The target is a bacterial response regulator, a type of protein that relays signals in two-component systems; the sequence may cover just one domain. The site lies toward its C-terminus and combines helix, strand and loop surfaces.

Target sequence: MAAHRIMIVDDELDFGTTLAERLELRGFAAKAVGGAEEAMAALAADWRPDVVLLDLMMPGVDGLATLDLIKQRDPGIQVIILTGHGSTESGIIGMQRGLFDYLMKPVDIGELVARINEAGDR

Starting binder, a 92-residue minibinder: MSPEEELKEIYLKSNVKTQEDAKELHREYTEVIKRYFDDKEERRQLRKFLRLAFQALRQGDNSNEEDIKALFKDNPRVSRLVKRILRIRRRR

The two are predicted to dock like this:
């Protein structure tokens, strides 16, 4: 199976970059960006991920807006939300907007890889 | 014992005050799902549902209940469990 391309959208770039490196050690092609603007710029430059790991816990609803923008651009991109704290409302909205799954931070790398493979194989 | 009885016990014994408490609850219900459900898609739907349902129950907020039920209506086995879990009430 070809390695999936993974984009990590998280304003904590040290976390995102470290996670991208750990995923690359496991055979994925991974890229970390700091927010929605950079995520959409990458999509416009024809760097298309199979799976996006998206941080929801940013001020306001920026994570949910980012999910919406990604799905509007390409509904085939699967989004996994990584959250430290989630509200019931934000979880419902994310599911209505087509998230694949959501996981709690800090995330176990083995569980994350399993969810990425499930998402990318859809 | 049934999956809804085990999940109810896990919820009623829980006292989620911190992020680590929420992570432990997530681990516990994930283990129940693994014992009773073999289908990967059903497991995935249940993981998402149980996080939402237990958040709603802890908050005491019934306003989202119909929206949560609607998210899972197309899978009867998941939907049945969803409805049972949402009826759980803590002693006041």
């Amino acid at each position: 199976m070809a390695a999936h391309r993974i984009m990590i959208v998280d304003d904590e770039l040290d976390f995102g970059t470290t996670l991208a490196e750990r995923l690359e050690l496991r055979g994925f092609a991974a890229k970390a960006v700091g927010g929605a603007e950079e995520a959409m710029a990458a999509l416009a430059a024809d760097w298309r991920p199979d799976v996006v790991l998206l941080d929801l816990m940013m001020p306001g609803v920026d994570g949910l807006a980012t999910l919406d923008l990604i799905k509007q651009r390409d509904p085939g991109i699967q989004v996994i939300i990584l959250t430290g704290h989630g509200s019931t409302e934000s979880g419902i909205i994310g599911m209505q907007r087509g998230l694949f799954d959501y996981l709690m931070k800090p995330v176990d790398i083995g569980e994350l890889v399993a969810r990425i493979n499930e998402a990318g194989d859809r | 014992m049934s999956p809804e009885e085990e999940l109810k016990e896990i919820y009623l014994k829980s006292n989620v005050k911190t992020q680590e408490d929420a992570k432990e609850l997530h681990r516990e219900y994930t283990e129940v799902i693994k014992r009773y459900f073999d289908d990967k898609e059903e497991r995935r739907q249940l993981r998402k549902f149980l996080r939402l349902a237990f958040q709603a129950l802890r908050q005491g907020d019934n306003s989202n209940e119909e929206d949560i039920k609607a998210l899972f209506k197309d899978n009867p086995r998941v939907s049945r469990l969803v409805k049972r879990i949402l009826r759980i009430r803590r002693r006041r």

All structures and outcomes here are computed predictions, not measurements. The binder approaches mainly through its third and fourth helices, and each mutant is built on and compared with the running best.

## Mutant 1

Arg47→Glu/Arg51→Tyr/Leu52→His gives a poorer predicted binder, with no reliable pose. In the starting binder's third helix, Arg47 forms a salt bridge with target Asp101, Arg51 hydrogen-bonds to the backbone of target Tyr102, and Leu52 rests on target Thr88, Gly91, Ile92 and Met95. Glutamate could repel the aspartate, and histidine is polar for that patch, but the effects cannot be separated.

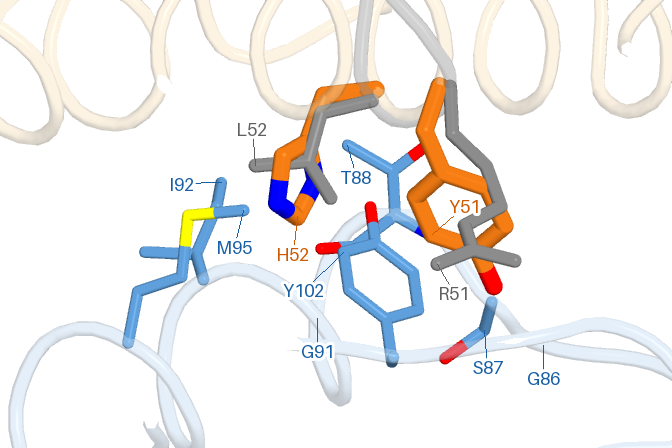
Arg51→Tyr/Leu52→His laid onto the earlier pose near target Ile92, Met95 and Tyr102, with old side chains gray, new ones orange and target residues blue. Throughout, dashed lines are the polar contacts of just the one model drawn; the text counts only contacts that most of the models share.

## Mutant 2

The predicted effect of Gln55→Asp/Leu71→Asn is negative, and the pose becomes uncertain. Binder Gln55 donates a hydrogen bond to the backbone of target Gly86, which aspartate cannot readily do. Leu71, in the fourth helix, covers target Ile92, Met95 and Gln96, a largely greasy surface ill suited to asparagine. Either change could be responsible.

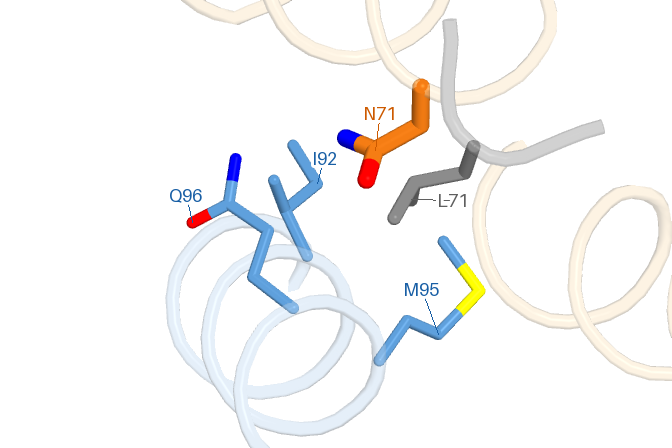
Leu71→Asn beside target Ile92, Met95 and Gln96.

## Mutant 3

Arg47→Met/Ile68→Met/Leu71→Ile scores below the running best and cannot be placed with confidence. Methionine cannot keep the salt bridge to target Asp101, while the other mutations reshape the fourth helix's hydrophobic face against target Ile92. Lost charge, altered shape or both may matter.

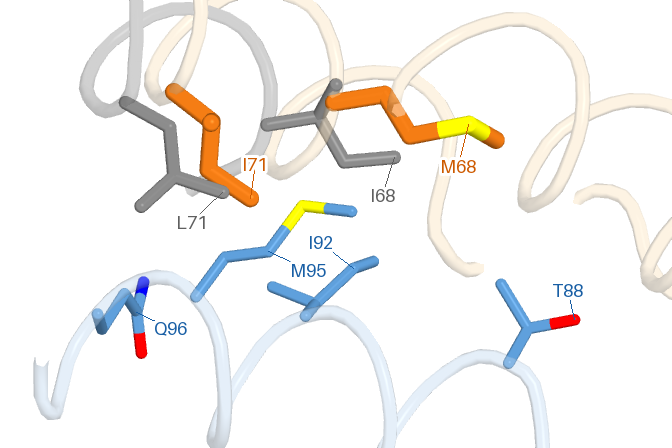
Leu71→Ile/Ile68→Met near target Ile92, Met95 and Gln96.

## Mutant 4

With Gln59→Glu, the modelled interaction gets much stronger. The glutamine, in the third helix, only grazes target Thr88; glutamate hydrogen-bonds to both its backbone and side chain. A carboxylate is a good acceptor for an amide NH and a hydroxyl, and probably anchors this end of the helix. Binder Gln55 and Ala56 gain packing on target Ser87 and Thr88 respectively, although Lys23 and Lys48 lose hydrogen bonds to the target backbone. This becomes the running best.

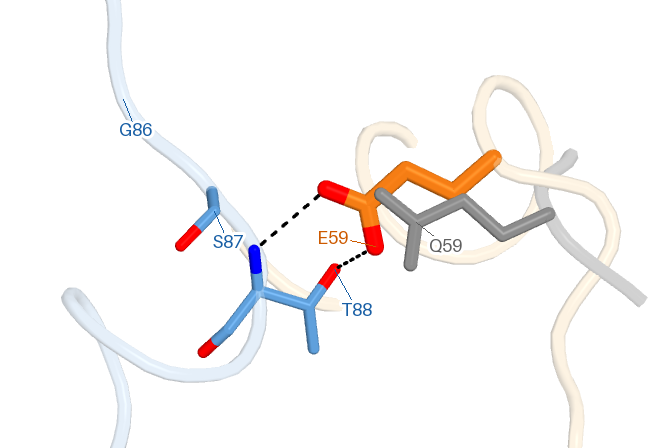
Gln59→Glu beside target Gly86, Ser87 and Thr88.

## Mutant 5

Leu52→Ile is predicted to be severely damaging. Isoleucine still meets target Gly91, Ile92 and Met95 and adds Thr88, while binder Asp67 loses touch with target Ile92. These contacts hardly explain so large a drop. Branching next to the backbone may fit the helix, or the hollow over the glycine, less well than leucine's shape.

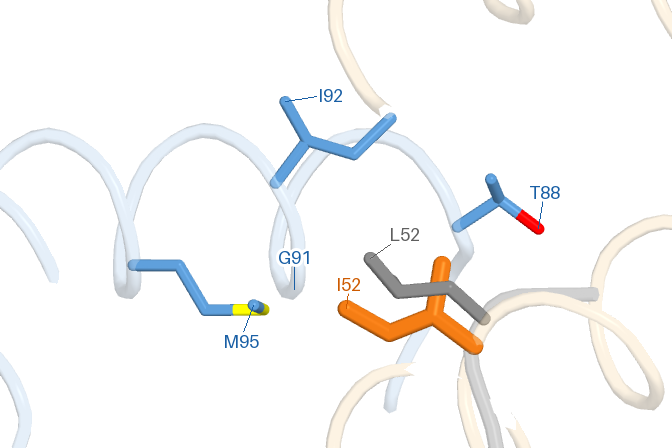
Leu52→Ile against target Thr88, Gly91, Ile92 and Met95.

## Mutant 6

Lys23→Gln/Arg51→Met/Gln55→Leu scores above the running best and replaces it. Binder Met51 keeps the arginine's packing on target Tyr102 and Met104, without its hydrogen bond. Leu55 also gives up a hydrogen bond, lying against target Gly86, Ser87, Thr88 and Tyr102. Gln23, in the second helix, has less contact with target Pro106 than lysine had. Nonpolar cover around the tyrosine may outweigh the lost bonds, but no single mutation can be credited.

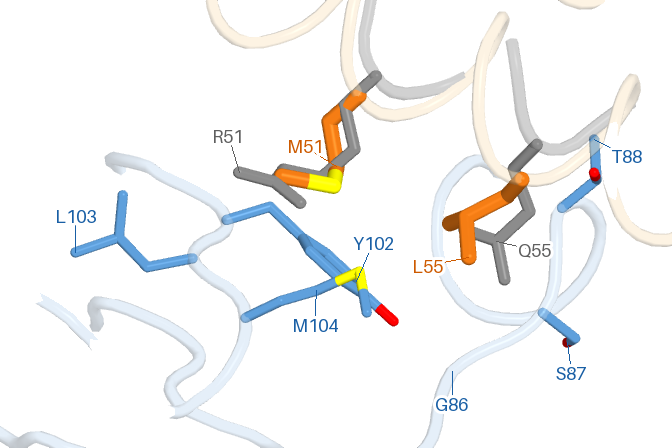
Gln55→Leu/Arg51→Met near target Ser87, Tyr102 and Met104.

## Mutant 7

Pro3→Val/Arg89→Met is predicted to be advantageous, and both mutations are carried forward. These positions, in the binder's first and fifth helices, make no lasting target contact before or after. Binder Ala56 replaces Leu55 in packing against target Thr88, but that does not explain the gain, which may be indirect.

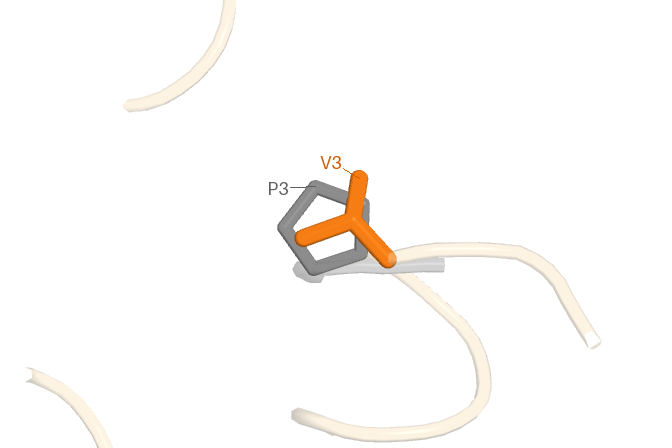
Pro3→Val, with no target residue close enough to draw.

## Mutant 8

Lys48→Gln weakens the modelled interaction. From the third helix, the lysine lies along target Met95, Leu99 and Asp101. Glutamine keeps Met95 and adds a hydrogen bond to the backbone of target Phe100, but loses the others. Lysine's long aliphatic stem, and perhaps its charge near the aspartate, seem worth more than that bond.

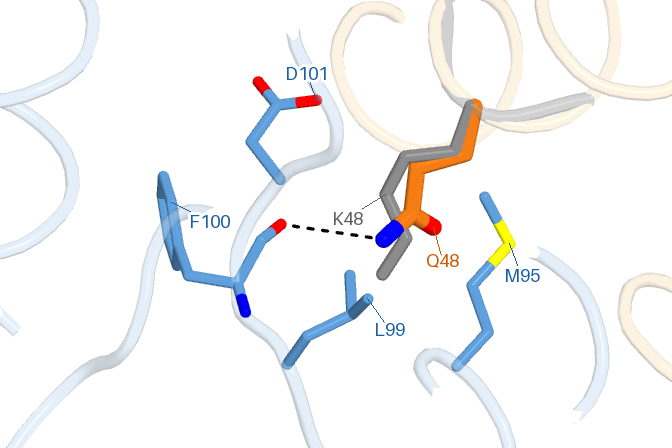
Lys48→Gln among target Met95, Leu99, Phe100 and Asp101.

## Mutant 9

Lys48→Gln/Asn64→Ser/Asp67→Gln is a poorer predicted binder. Gln48 repeats the trade just seen. Binder positions 64, in a loop, and 67, in the fourth helix, both loosen their contact with target Ile92. The lysine mutation is damaging alone, so it may be enough to account for this result.

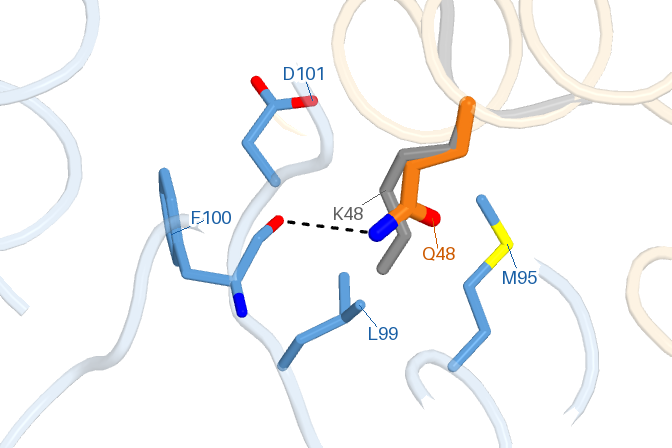
Lys48→Gln beside target Met95, Leu99, Phe100 and Asp101.

## Mutant 10

For Tyr11→Leu, the predicted effect is negative. Neither side chain in this first-helix position holds a target contact. However, binder Gln19 and Gln23 leave target Met104, including a hydrogen bond from Gln23 to its backbone, while Gln23 and His26 meet target Pro106 and Glu111 respectively. The tyrosine may help position the second helix.

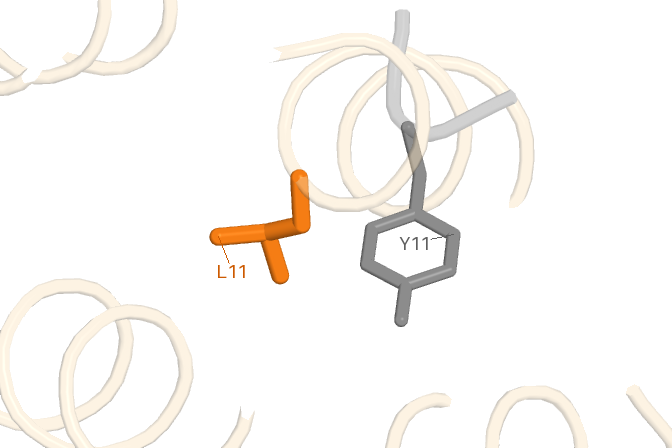
Tyr11→Leu, with the old binder laid onto the new pose and no target residue close enough to draw.

## Mutant 11

Lys48→Gln/Asp67→Gln scores below the running best. Binder position 48 again loses target Leu99 and Asp101, and Gln67 only brushes target Ile92. Retaining Asn64 does not rescue the design, which points again to the missing lysine.

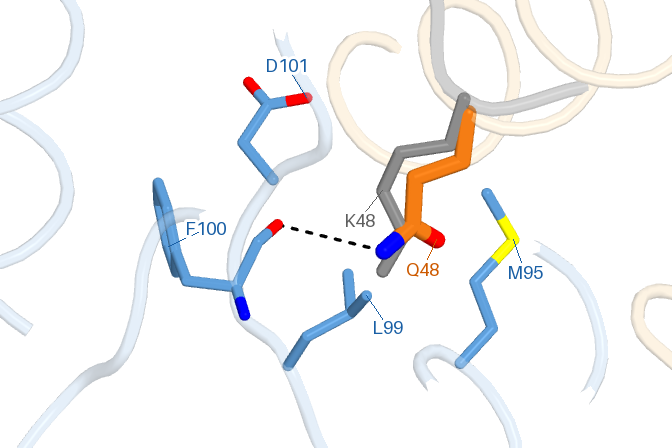
Lys48→Gln near target Met95, Leu99, Phe100 and Asp101.

## Mutant 12

On its own, Asn64→Ser is predicted to be tolerated. Asparagine rests on target Ile92, whereas the smaller serine just skims it and Thr88. This loop contact appears to contribute little. With no gain, the running best keeps Asn64.

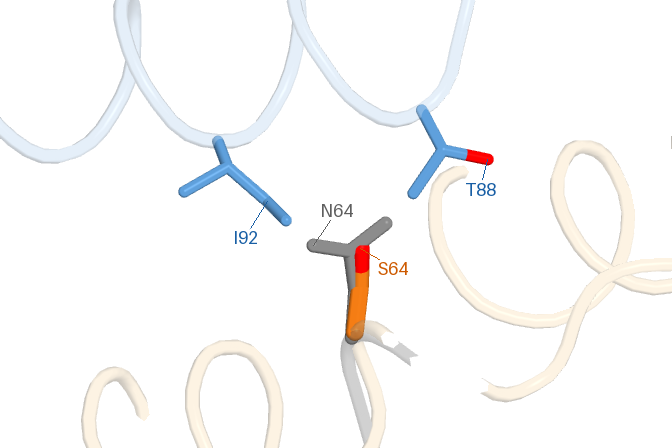
Asn64→Ser near target Thr88 and Ile92.

## Mutant 13

Asp67→Gln leaves the modelled interaction about the same and is not adopted. Packing on target Ile92 gives way to glancing contact with Ile92 and Gln96, so neither the aspartate's charge nor its packing seems essential. With mutant 12, this supports Lys48→Gln as the main liability in mutants 9 and 11.

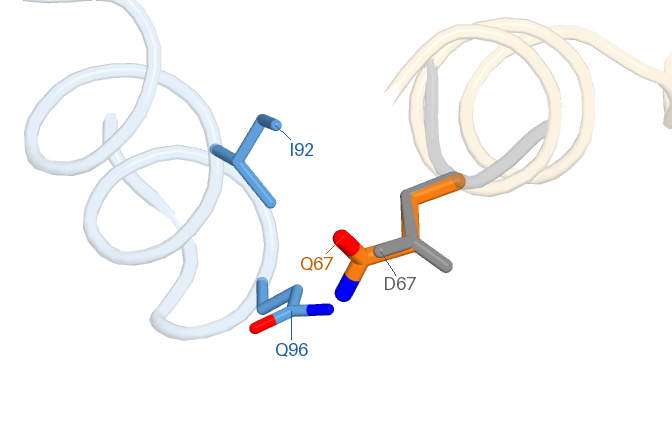
Asp67→Gln near target Ile92 and Gln96.

## Mutant 14

The predicted effect of Asn15→Glu is neutral. This binder loop position has no persistent target contact with either side chain, so the added charge has no evident partner there. The running best stands.

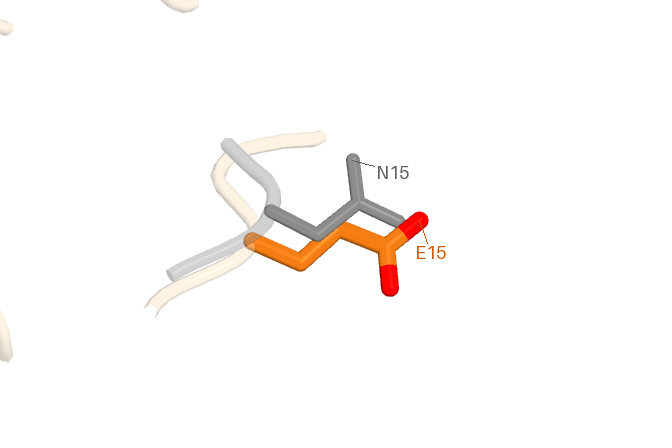
Asn15→Glu, with no target residue close enough to draw.

## Mutant 15

Ala56→Gln/Asn64→Glu/Leu71→Arg is a far poorer predicted binder, lacking a dependable pose. Binder Ala56 sits against target Thr88 and hydrogen-bonds to it through its backbone, so glutamine may crowd that approach. The other mutations put charges where Asn64 and Leu71 meet hydrophobic target Ile92. Their individual shares are unknown.

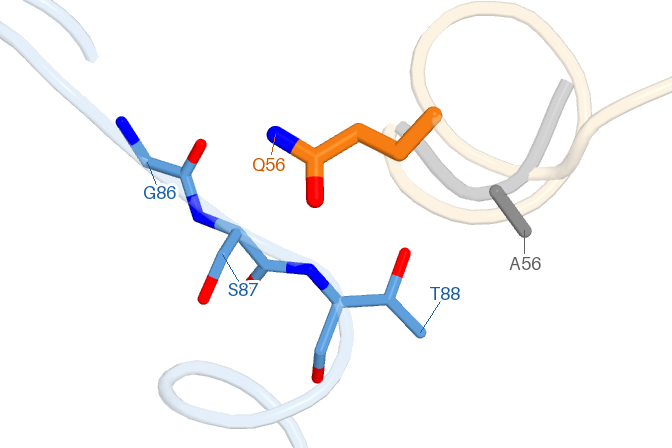
Ala56→Gln laid onto the earlier pose beside target Gly86, Ser87 and Thr88.

## Mutant 16

With Leu52→Gly, the modelled interaction gets much weaker, and no trustworthy pose emerges. Glycine removes the side chain covering target Gly91, Ile92 and Met95, and may also loosen the third helix. Together with the isoleucine result, this suggests that the position needs both hydrophobic bulk and a particular shape.

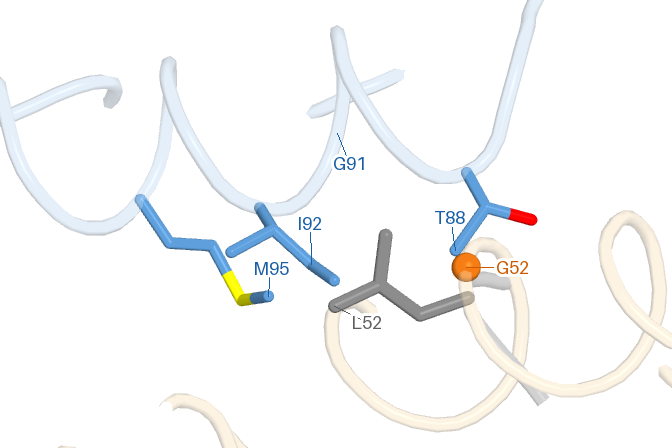
Leu52→Gly facing target Thr88, Gly91, Ile92 and Met95.

## Mutant 17

Glu28→Lys/Asp67→Gln scores level with the running best, which is retained. The charge reversal in the second helix makes no sustained target contact, and Gln67 again only grazes target Ile92, a change already tolerated alone.

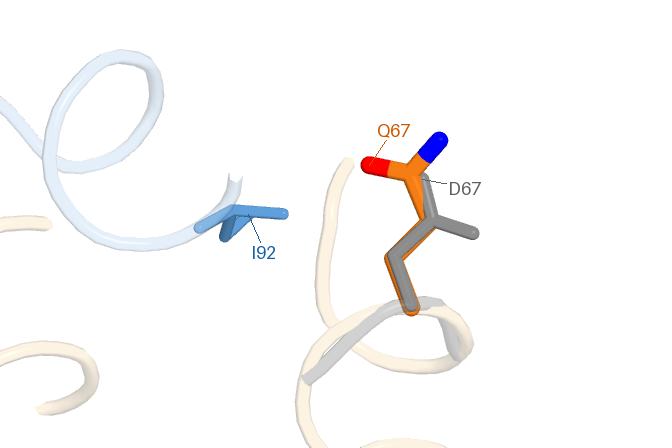
Asp67→Gln beside target Ile92.

## Mutant 18

Ile68→Met is predicted to be tolerated, without improving on the running best. Methionine preserves packing against target Ile92, and binder Leu52 gains a backbone hydrogen bond to target Thr88. Either hydrophobe seems to serve here. That casts suspicion on the other mutations in mutant 3, although its background differed.

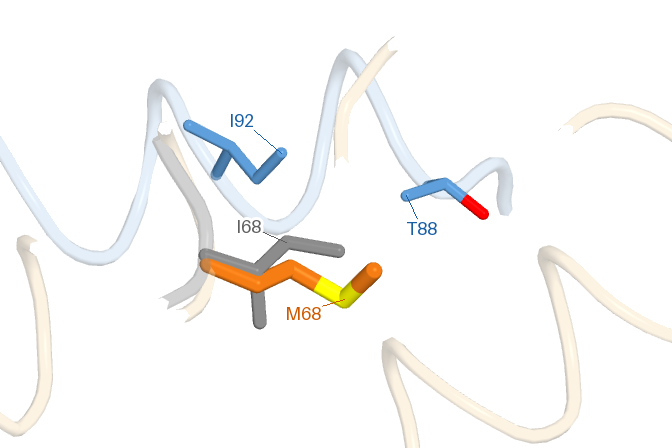
Ile68→Met near target Thr88 and Ile92.

## The resulting design

Mutant 7 is the overall best, carrying Pro3→Val/Lys23→Gln/Arg51→Met/Gln55→Leu/Gln59→Glu/Arg89→Met. It is a far better predicted binder than the start, with a confidently modelled interface.

Final sequence: MSVEEELKEIYLKSNVKTQEDAQELHREYTEVIKRYFDDKEERRQLRKFLMLAFLALREGDNSNEEDIKALFKDNPRVSRLVKRILRIMRRR

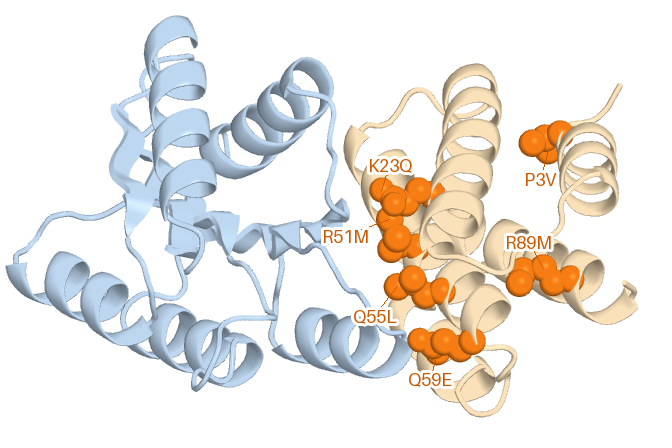
The whole final complex, with the target pale blue, the binder pale orange and side chains that differ from the start as orange spheres.

## What this target wants

The predictions favor hydrophobic cover over target Gly91, Ile92 and Met95. Leucine at binder position 52 is preferred to both isoleucine and glycine, flanked by isoleucine or methionine at 68 and by Leu71, whose replacements were tried only in combination. At target Thr88, they favor a carboxylate from binder Glu59, with the small Ala56 alongside.

Binder Met51 against target Tyr102 and Met104, and Leu55 against the Gly86–Ser87 loop, are favored as part of a group with Gln23. Long, basic Lys48 suits target Met95, Leu99 and Asp101. The final model also has salt bridges from binder Arg47 to target Asp101 and Glu118, and from binder Glu41 to target Arg122, though neither residue was tested alone.

Binder positions 15, 28, 64 and 67 tolerate some polar substitutions. The predictions argue against changing Leu52, swapping Lys48 for glutamine, or replacing Tyr11 with leucine despite its lack of target contact. Less certainly, they also disfavor polar or charged residues at 71, extra bulk at 56 and loss of the positive charge at 47.